# Recognition of a DUF559 Domain by a Two-Helix Face: A Substitution Study

The target was a DUF559 domain-containing protein from *Propionibacterium freudenreichii*, and the binder was a 63-residue minibinder.

Target sequence: MTLPGVESALESRYVRNVVRDHGLPEGERQVWLGRTRVDCLIPEYGLIIELDGRAHHEHRRFRDMGRDNANLVDRGLVTLRYGWHDVATRPCSVARQLASILHRRGWDGSPRPCKRCRQPGPQLH

Starting binder sequence: ASRRARRRFDRQADAFFRDVVATFRAIDRTYPPDSPGWRRAVFAASDYFDRVGRELVEIERRL

Structure prediction before any mutation:
Amino acid sequence: MTLPGVESALESRYVRNVVRDHGLPEGERQVWLGRTRVDCLIPEYGLIIELDGRAHHEHRRFRDMGRDNANLVDRGLVTLRYGWHDVATRPCSVARQLASILHRRGWDGSPRPCKRCRQPGPQLH
Amino acid sequence: ASRRARRRFDRQADAFFRDVVATFRAIDRTYPPDSPGWRRAVFAASDYFDRVGRELVEIERRL
Repeated sequence: MTLPGVESALESRYVRNVVRDHGLPEGERQVWLGRTRVDCLIPEYGLIIELDGRAHHEHRRFRDMGRDNANLVDRGLVTLRYGWHDVATRPCSVARQLASILHRRGWDGSPRPCKRCRQPGPQLH
Repeated sequence: ASRRARRRFDRQADAFFRDVVATFRAIDRTYPPDSPGWRRAVFAASDYFDRVGRELVEIERRL
């Protein structure tokens, strides 16, 4: 039996700074899809969120693309990938991107602004 | 886990994340966005923080 709920430090910061700070659906974490495990599945909206903090070797990038495409084709699940730079430097932009995709897929909520969203100054992209 | 150990871990985790943010901000100041230098620095820092983050997760499990 896999240990459900095992989190990386990146996953923990994603949940706090992107999802909870902006009132987004949390989904299910560390979910088995056949023989592979994904970091987060939001099944109601057909989304996989992969949180990949490691530097990517070129061969690993191509393997990730193949797995992502298989999940789309075989399961109808779209994969969004975020890393340390995304979560650390632009969590509000990630939240807005995710909210936009959720809305297209039938989510009827609205993202909550966090403290960083309310500050005057450059907008995160 | 004791409250003292949890508080010490929380301080360590917060310090770790401050270092993460500072490092990526410094990379952004040093390299043009999406340049080869930027991409290399972001990937290297990400790999390093992933390794250090695994140590933090292990510490937390033992609290």

The structures and the effects of substitution were all computed, the effects from interface scores; none was measured by experiment.

The target site combines two helical stretches with two loops. One helix presents Ala9, Leu10, Arg13 and Asn17; the other presents Trp84, His85, Val87, Ala88 and Thr89. The loops contribute Val6 to Ser8 and Gly53 to His57. The site is therefore mixed: a broad aromatic surface at Trp84, small nonpolar residues beside it, and basic side chains at Arg13 and Arg54.

In the starting model, two binder helices covered this site. From helix 1, Phe16, Phe17, Val20 and Phe24 packed against target Trp84, Val21 met Ala88, and Asp14 formed a salt bridge with Arg13. Asp28 hydrogen-bonded to His85. From helix 2, Trp38 and Val42 lay against His85, Ser46 and Phe49 against Trp84, and Val57 against Ser8. Each candidate below altered the working design, which was replaced only when a candidate was predicted to improve on it.

## D14Q and F17R

The candidate carrying D14Q and F17R was predicted to bind far more weakly than the starting design, which remained the working design. Both positions lie on helix 1. Asp14 had paired with target Arg13, while Phe17 had packed against Arg13, Trp84 and Ala88. The model could not place the altered binder reliably, so its new contacts cannot be read. A likely reason is charge: Arg17 would bring a positive side chain toward the target's own Arg13, just as Gln14 gave up a negative one.

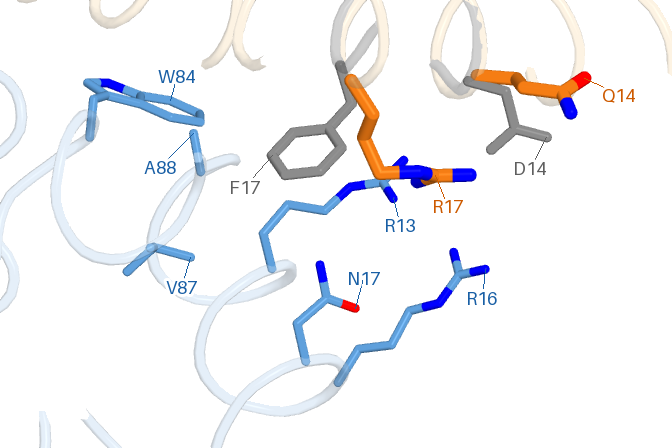
Substitutions F17R and D14Q laid onto the earlier design's pose, near target Arg13, Trp84 and Ala88, with the old side chains gray, the new ones orange and the target's residues blue. Dashes in these pictures mark polar contacts in a single prediction; a bond that most other predictions lack is treated as absent in the text.

## F43D and E60D

With F43D and E60D, both on helix 2, the candidate was predicted to bind more tightly than the starting design, and both substitutions were carried forward. Phe43 had made only slight contact with target His56; Asp43 lay lightly against Arg54, His56 and His57. Position 60 had no lasting contact as Glu, but as Asp it touched Thr2. Binder Arg61 also gained a salt bridge with target Glu7, whereas Ala13 and Asp14 lost their contacts with Arg13. An acidic residue near Arg54 probably suits position 43 better than an exposed aromatic one, although the pair was not separated.

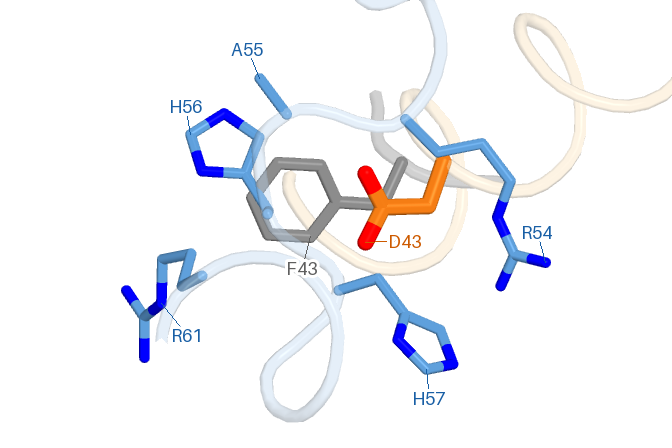
Substitution F43D, near target Arg54, His56 and His57.

## F24T and F49I

The next candidate combined F24T with F49I and was inferior by the score, by a large margin; the working design stood. Phe24 on helix 1 had packed against target Trp84, His85 and Thr89, and Phe49 on helix 2 against Trp84. No dependable placement emerged for the variant. Both substitutions removed an aromatic ring from the surroundings of Trp84, which may have cost the binder much of its hold there, but the result cannot be assigned to either one.

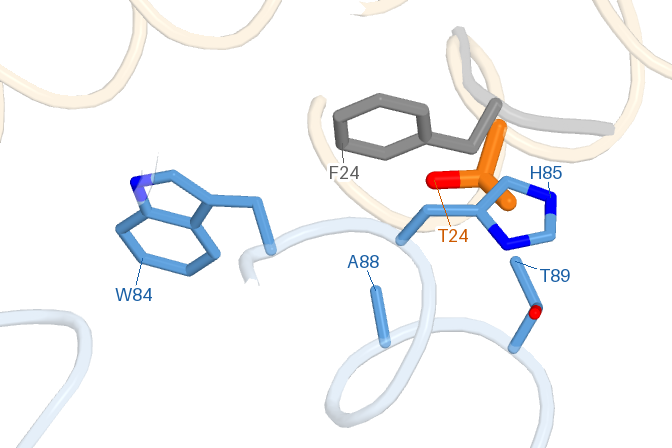
Substitution F24T laid onto the earlier design's pose, near target Trp84, His85 and Thr89.

## V20L and D43S

V20L and D43S together gave a candidate predicted to bind more weakly than the working design, which was kept. On helix 1, Leu20 retained the contact with target Trp84 and added Ala88. On helix 2, Ser43 kept only a light touch on Arg54, losing those on His56 and His57, and Asp47 no longer packed against Arg54. Phe16 and Ser46 gained contacts elsewhere, so a simple tally does not explain the decline. Loss of negative charge near Arg54 is one plausible contributor.

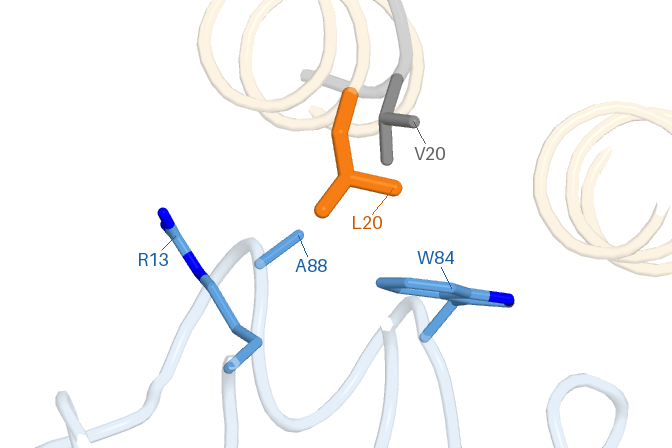
Substitution V20L, near target Arg13, Trp84 and Ala88.

## F9D and D43N

This candidate joined F9D, near the start of helix 1, to D43N on helix 2. It too was predicted to bind more weakly, and neither substitution was retained. Phe9 had packed against target Met1; Asp9 found no lasting partner. Asn43 stayed lightly against Arg54, His56 and His57, the same neighbors as Asp43. Asp14 gained salt bridges with Arg13 and Arg16, yet Leu56, Val57 and Asp60 lost their contacts with Met1, Ser8 and Thr2. Asn is close to Asp in size but uncharged, so the result is compatible with a preference for charge at position 43, though F9D may have been responsible.

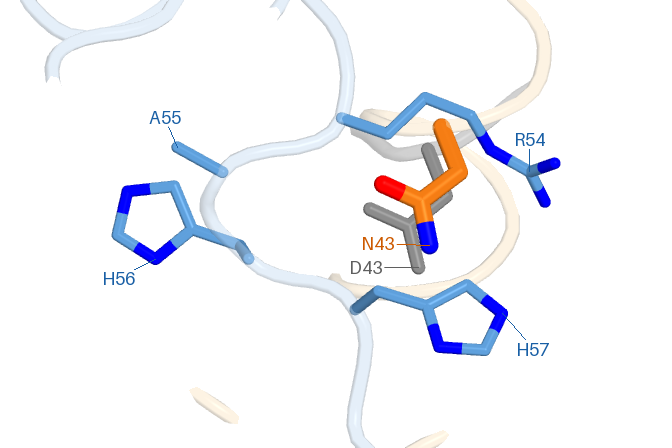
Substitution D43N, near target Arg54, His56 and His57.

## F17L and G53Y

Here F17L on helix 1 was paired with G53Y on helix 2, and the candidate was far inferior to the working design by the score. The earlier residues therefore stayed. Phe17 had packed against target Met1, Arg13 and Trp84, while Gly53 had only brushed Ala9. The modelled position of the variant was too uncertain to interpret. Leu is nonpolar but lacks the aromatic ring that Phe offered to Trp84, a probable disadvantage; the much bulkier Tyr at a glycine position could equally have been at fault.

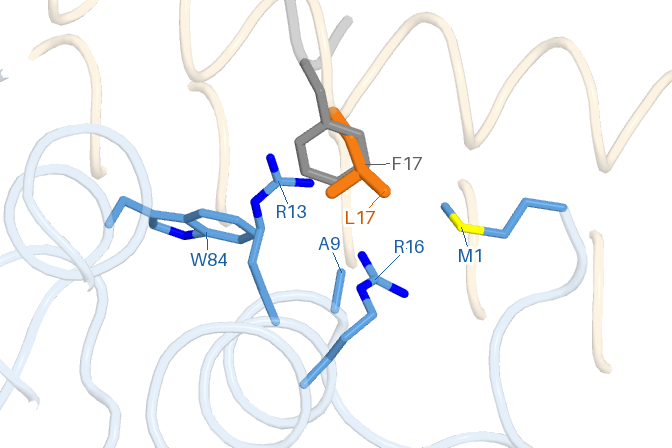
Substitution F17L, near target Met1, Arg13 and Trp84.

## V20D and D50T

For V20D combined with D50T, much weaker binding was predicted, and the working design was unchanged. Val20 on helix 1 had packed against target Trp84, and Asp50 on helix 2 had hydrogen-bonded to the same residue. The variant could not be positioned with confidence. The likeliest difficulty is Asp20, which would set a charge where a nonpolar side chain had met an aromatic surface, but the loss of Asp50 was not tested alone.

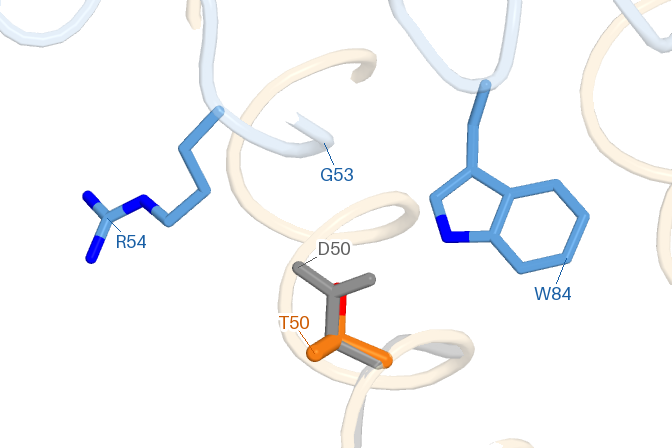
Substitution D50T laid onto the earlier design's pose, near target Gly53, Arg54 and Trp84.

## F24Y and D28N

F24Y and D28N were both conservative in size and both on helix 1. Even so, the candidate was predicted to bind far more weakly, and the working design remained in place. Phe24 had packed against target Trp84, His85 and Thr89; Asp28 had packed against His85 and hydrogen-bonded to it. Again the model offered no trustworthy arrangement. Tyr24 kept the ring but added a polar hydroxyl group, which may be unwelcome in this packed spot, and Asn28 removed a negative charge beside His85. Either change could have mattered.

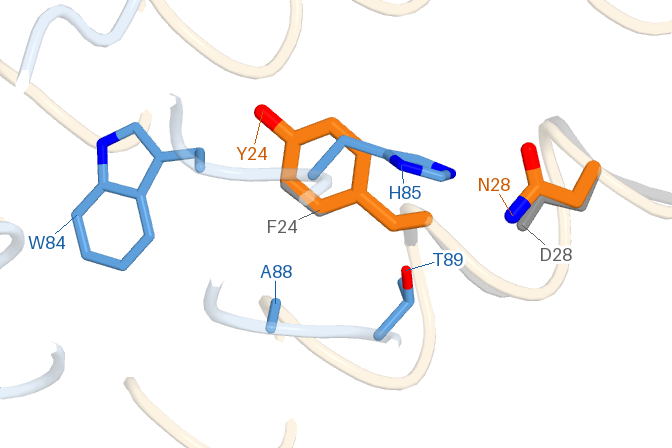
Substitutions F24Y and D28N laid onto the earlier design's pose, near target Trp84, His85 and Thr89.

## D43H and S46L

The candidate with D43H and S46L, neighbors on helix 2, fell far below the working design by the score and was set aside. Asp43 had lain lightly against target Arg54, His56 and His57. Ser46 had packed against Gly53 and Trp84 and hydrogen-bonded to the backbone of Gly53. The new contacts are unknown, since the binder's placement was unreliable. Leu46 could not form that side-chain hydrogen bond, a reasonable but unproven explanation, and His43 again removed the acidic group.

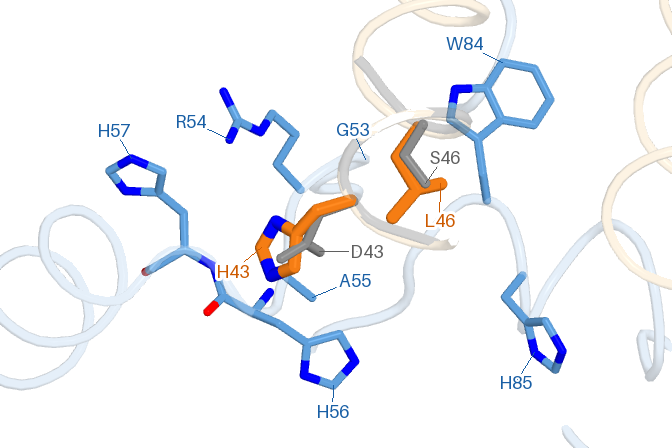
Substitutions S46L and D43H laid onto the earlier design's pose, near target Gly53, Arg54, His56, His57 and Trp84.

## F49Y and R61D

F49Y and R61D, both on helix 2, left predicted binding about the same, and the working design was retained. Tyr49 still packed against target Trp84. Arg61 had formed a salt bridge with Glu7 and a hydrogen bond to the backbone of Val6; Asp61 had no lasting contact. Asp14 regained its salt bridge with Arg13, while Phe9, Phe24 and Leu56 each lost a contact. The gain at Arg13 may have offset some of the losses, but the contacts do not settle the balance.

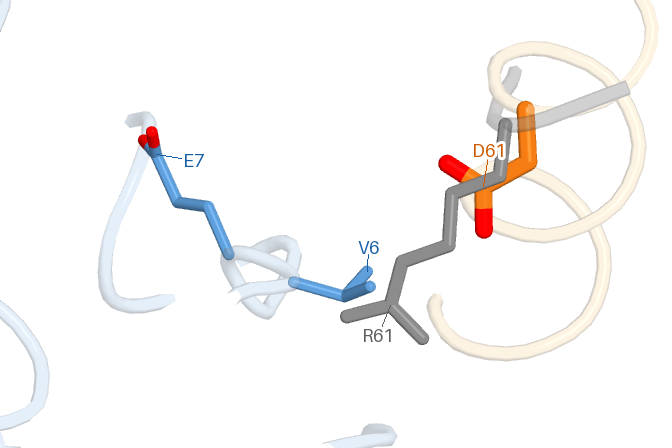
Substitution R61D, near target Val6 and Glu7.

## V20A and D47P

When V20A was combined with D47P, the candidate was predicted to bind far more weakly, so Val20 and Asp47 were kept. Val20 had packed against target Trp84 from helix 1. On helix 2, Asp47 had packed against Arg54 and formed a salt bridge with it. The variant yielded no pose firm enough to analyze. Proline commonly disrupts a helix, so D47P may have disturbed more than its own contact, but the smaller Ala20 could also have contributed.

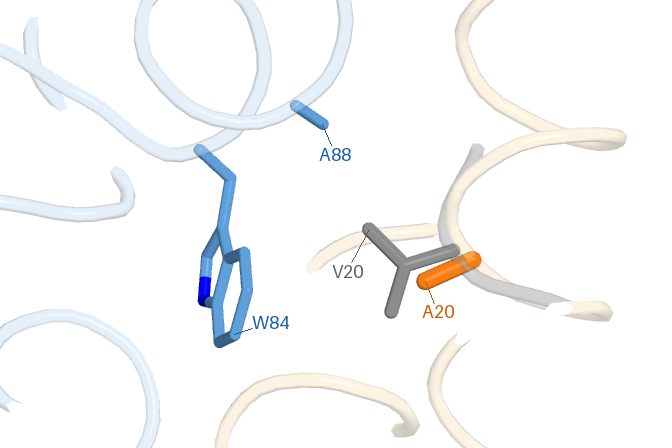
Substitution V20A laid onto the earlier design's pose, near target Trp84 and Ala88.

## F17W and G53D

F17W on helix 1 and G53D on helix 2 produced a candidate superior to the working design by the score, and both were carried forward. Phe17 had packed against target Met1, Arg13 and Trp84; Trp17 packed against Arg13, Trp84, Val87 and Ala88. Gly53 had only grazed Ala9, whereas Asp53 packed against Ser8, Ala9 and Trp84 and hydrogen-bonded to the backbone of Ala9. Asp14 also regained its salt bridge with Arg13, although some contacts with Met1 and Thr2 disappeared. The larger aromatic side chain and the new polar contact both plausibly helped; their shares are unknown.

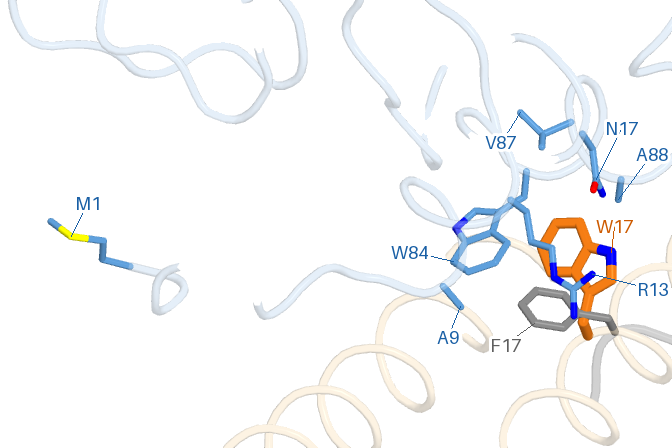
Substitution F17W, near target Met1, Arg13, Trp84, Val87 and Ala88.

## F24M and F49Q

With F24M and F49Q, predicted binding was far weaker than in the new working design, which was kept. This time the model did show where the binder went: it adopted a different pose. Met24 left target Trp84, His85 and Thr89 and packed against Arg54 and His57, while Gln49 exchanged packing on Trp84 for a hydrogen bond to Arg54. Both aromatic rings were gone, which may have weakened the preference for the original arrangement.

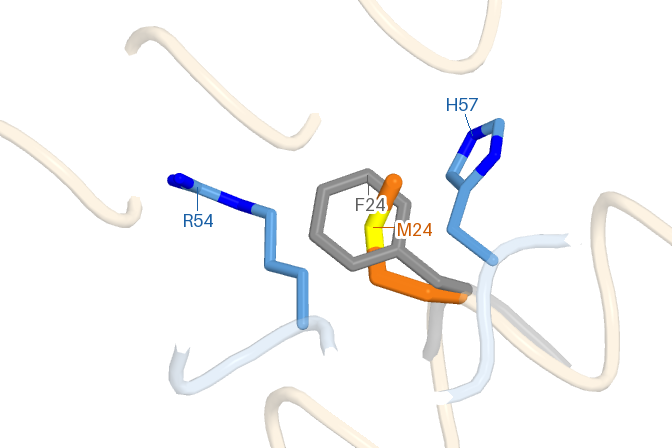
Substitution F24M with the old binder laid onto the new pose, near target Arg54 and His57.

## V20W and D47W

The candidate bearing V20W and D47W was far inferior by the score, and neither Trp was adopted. Val20 had packed against target Trp84, while Asp47 now only skimmed Arg54 and His57. No convincing position was found for the altered binder. Trp is much larger than Val and may not fit in the space at position 20, but the second Trp prevents a firm assignment.

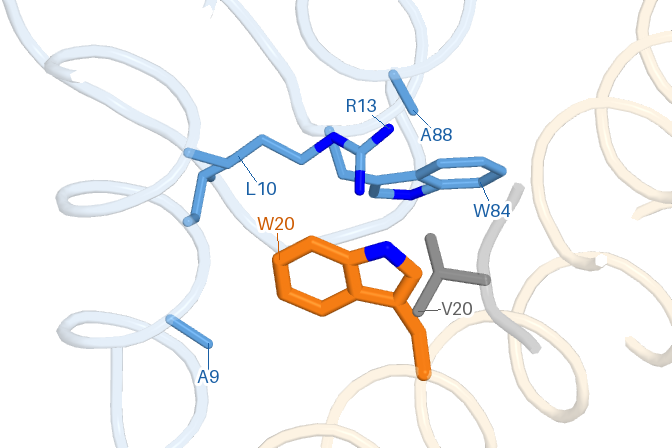
Substitution V20W, near target Leu10, Arg13, Trp84 and Ala88.

## D47A and V57E

D47A and V57E, both on helix 2, were predicted to leave binding about the same; the working design was not replaced. Ala47 packed against target Arg54. Val57 had packed against Val6 and Ser8, whereas Glu57 packed against Glu7 and Ser8 and hydrogen-bonded to the backbone of Ser8. Asp43 gained a salt bridge with Arg54, and Ser46 shifted its packing from Trp84 to Arg54. New polar contacts may have compensated for lost nonpolar ones.

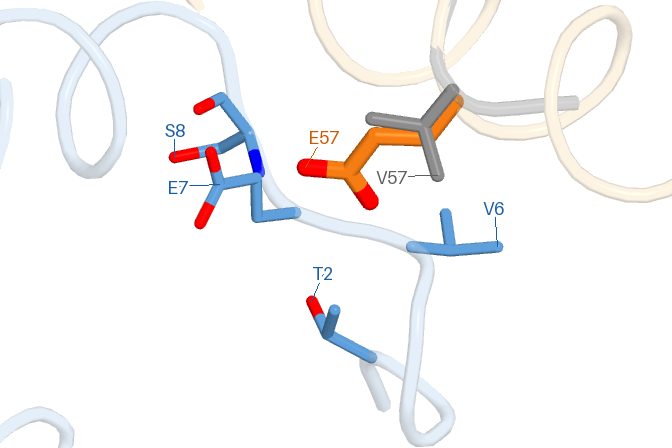
Substitution V57E, near target Val6, Glu7 and Ser8.

## V21F and W38S

V21F on helix 1 and W38S on helix 2 gave a candidate predicted to bind more weakly, and the working design was again retained. Phe21 still packed against target Ala88, as Val21 had. Trp38, however, had packed against His85, and Ser38 made no lasting contact. Ser46 also lost its packing on Trp84. Ser is small and polar, and probably could not replace the surface that Trp38 had offered, though V21F was not tested separately.

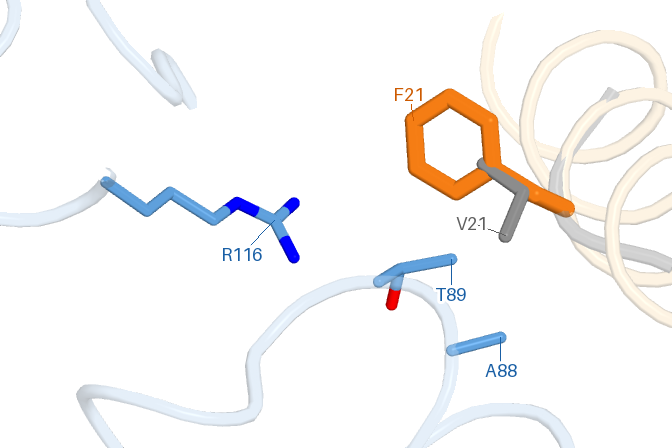
Substitution V21F, near target Ala88 and Thr89.

## The Best Design

The best design was the starting binder with F17W, F43D, G53D and E60D. It was predicted to bind far more tightly than the starting design, in a confidently modelled complex.

Best binder sequence: ASRRARRRFDRQADAFWRDVVATFRAIDRTYPPDSPGWRRAVDAASDYFDRVDRELVEIDRRL

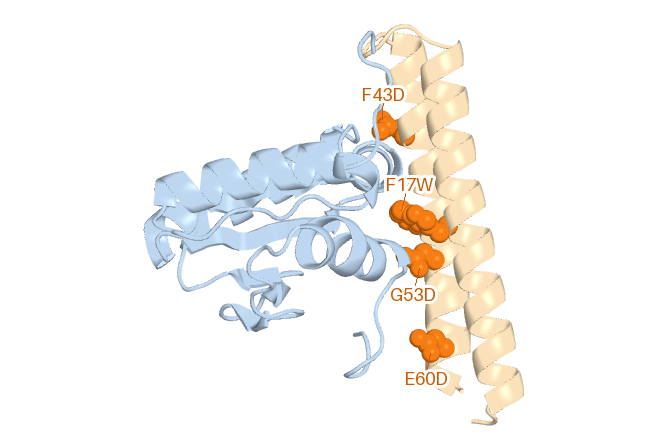
The whole complex, with the target pale blue, the binder pale orange, and the side chains that differ from the start shown as orange spheres.

## What This Target Wants from a Binder

The predictions favor a helix 1 face built around target Trp84. Position 17 appears to want a large aromatic side chain: Trp appeared in an improved design, while Arg and Leu appeared in poor ones. Phe is favored at position 24, where Thr, Tyr and Met all accompanied large losses. Val remains the best choice seen at position 20, since Leu, Asp, Ala and Trp all came with weaker predicted binding. Every one of these substitutions had a partner, so the preferences are consistent but not isolated.

On helix 2, an aromatic residue at position 49 seems advisable. Tyr was tolerated alongside R61D, whereas Ile and Gln occurred in much weaker candidates. Trp38 is worth keeping for His85, and Ser46 for its hydrogen bond to the Gly53 backbone, each on the evidence of a single paired test.

Acidic side chains suit the edges of the site. Asp is favored at position 43, near Arg54 and the histidines, over Phe, Ser, Asn and His. At position 53, Asp reached the Ala9 backbone, while Tyr appeared in a failed pairing. Asp14 and Asp28 are sensible to retain opposite Arg13 and His85, although the Asp14 salt bridge came and went without tracking the predicted strength.

Other positions look more forgiving. Arg61 and Val57 were each replaced without a clear net change, as was Asp47 by Ala, though Pro and Trp at position 47 accompanied large losses. The predictions advise against placing a positive charge beside Arg13, putting a charge against Trp84 at position 20, or stripping aromatic rings from positions 24 and 49 together.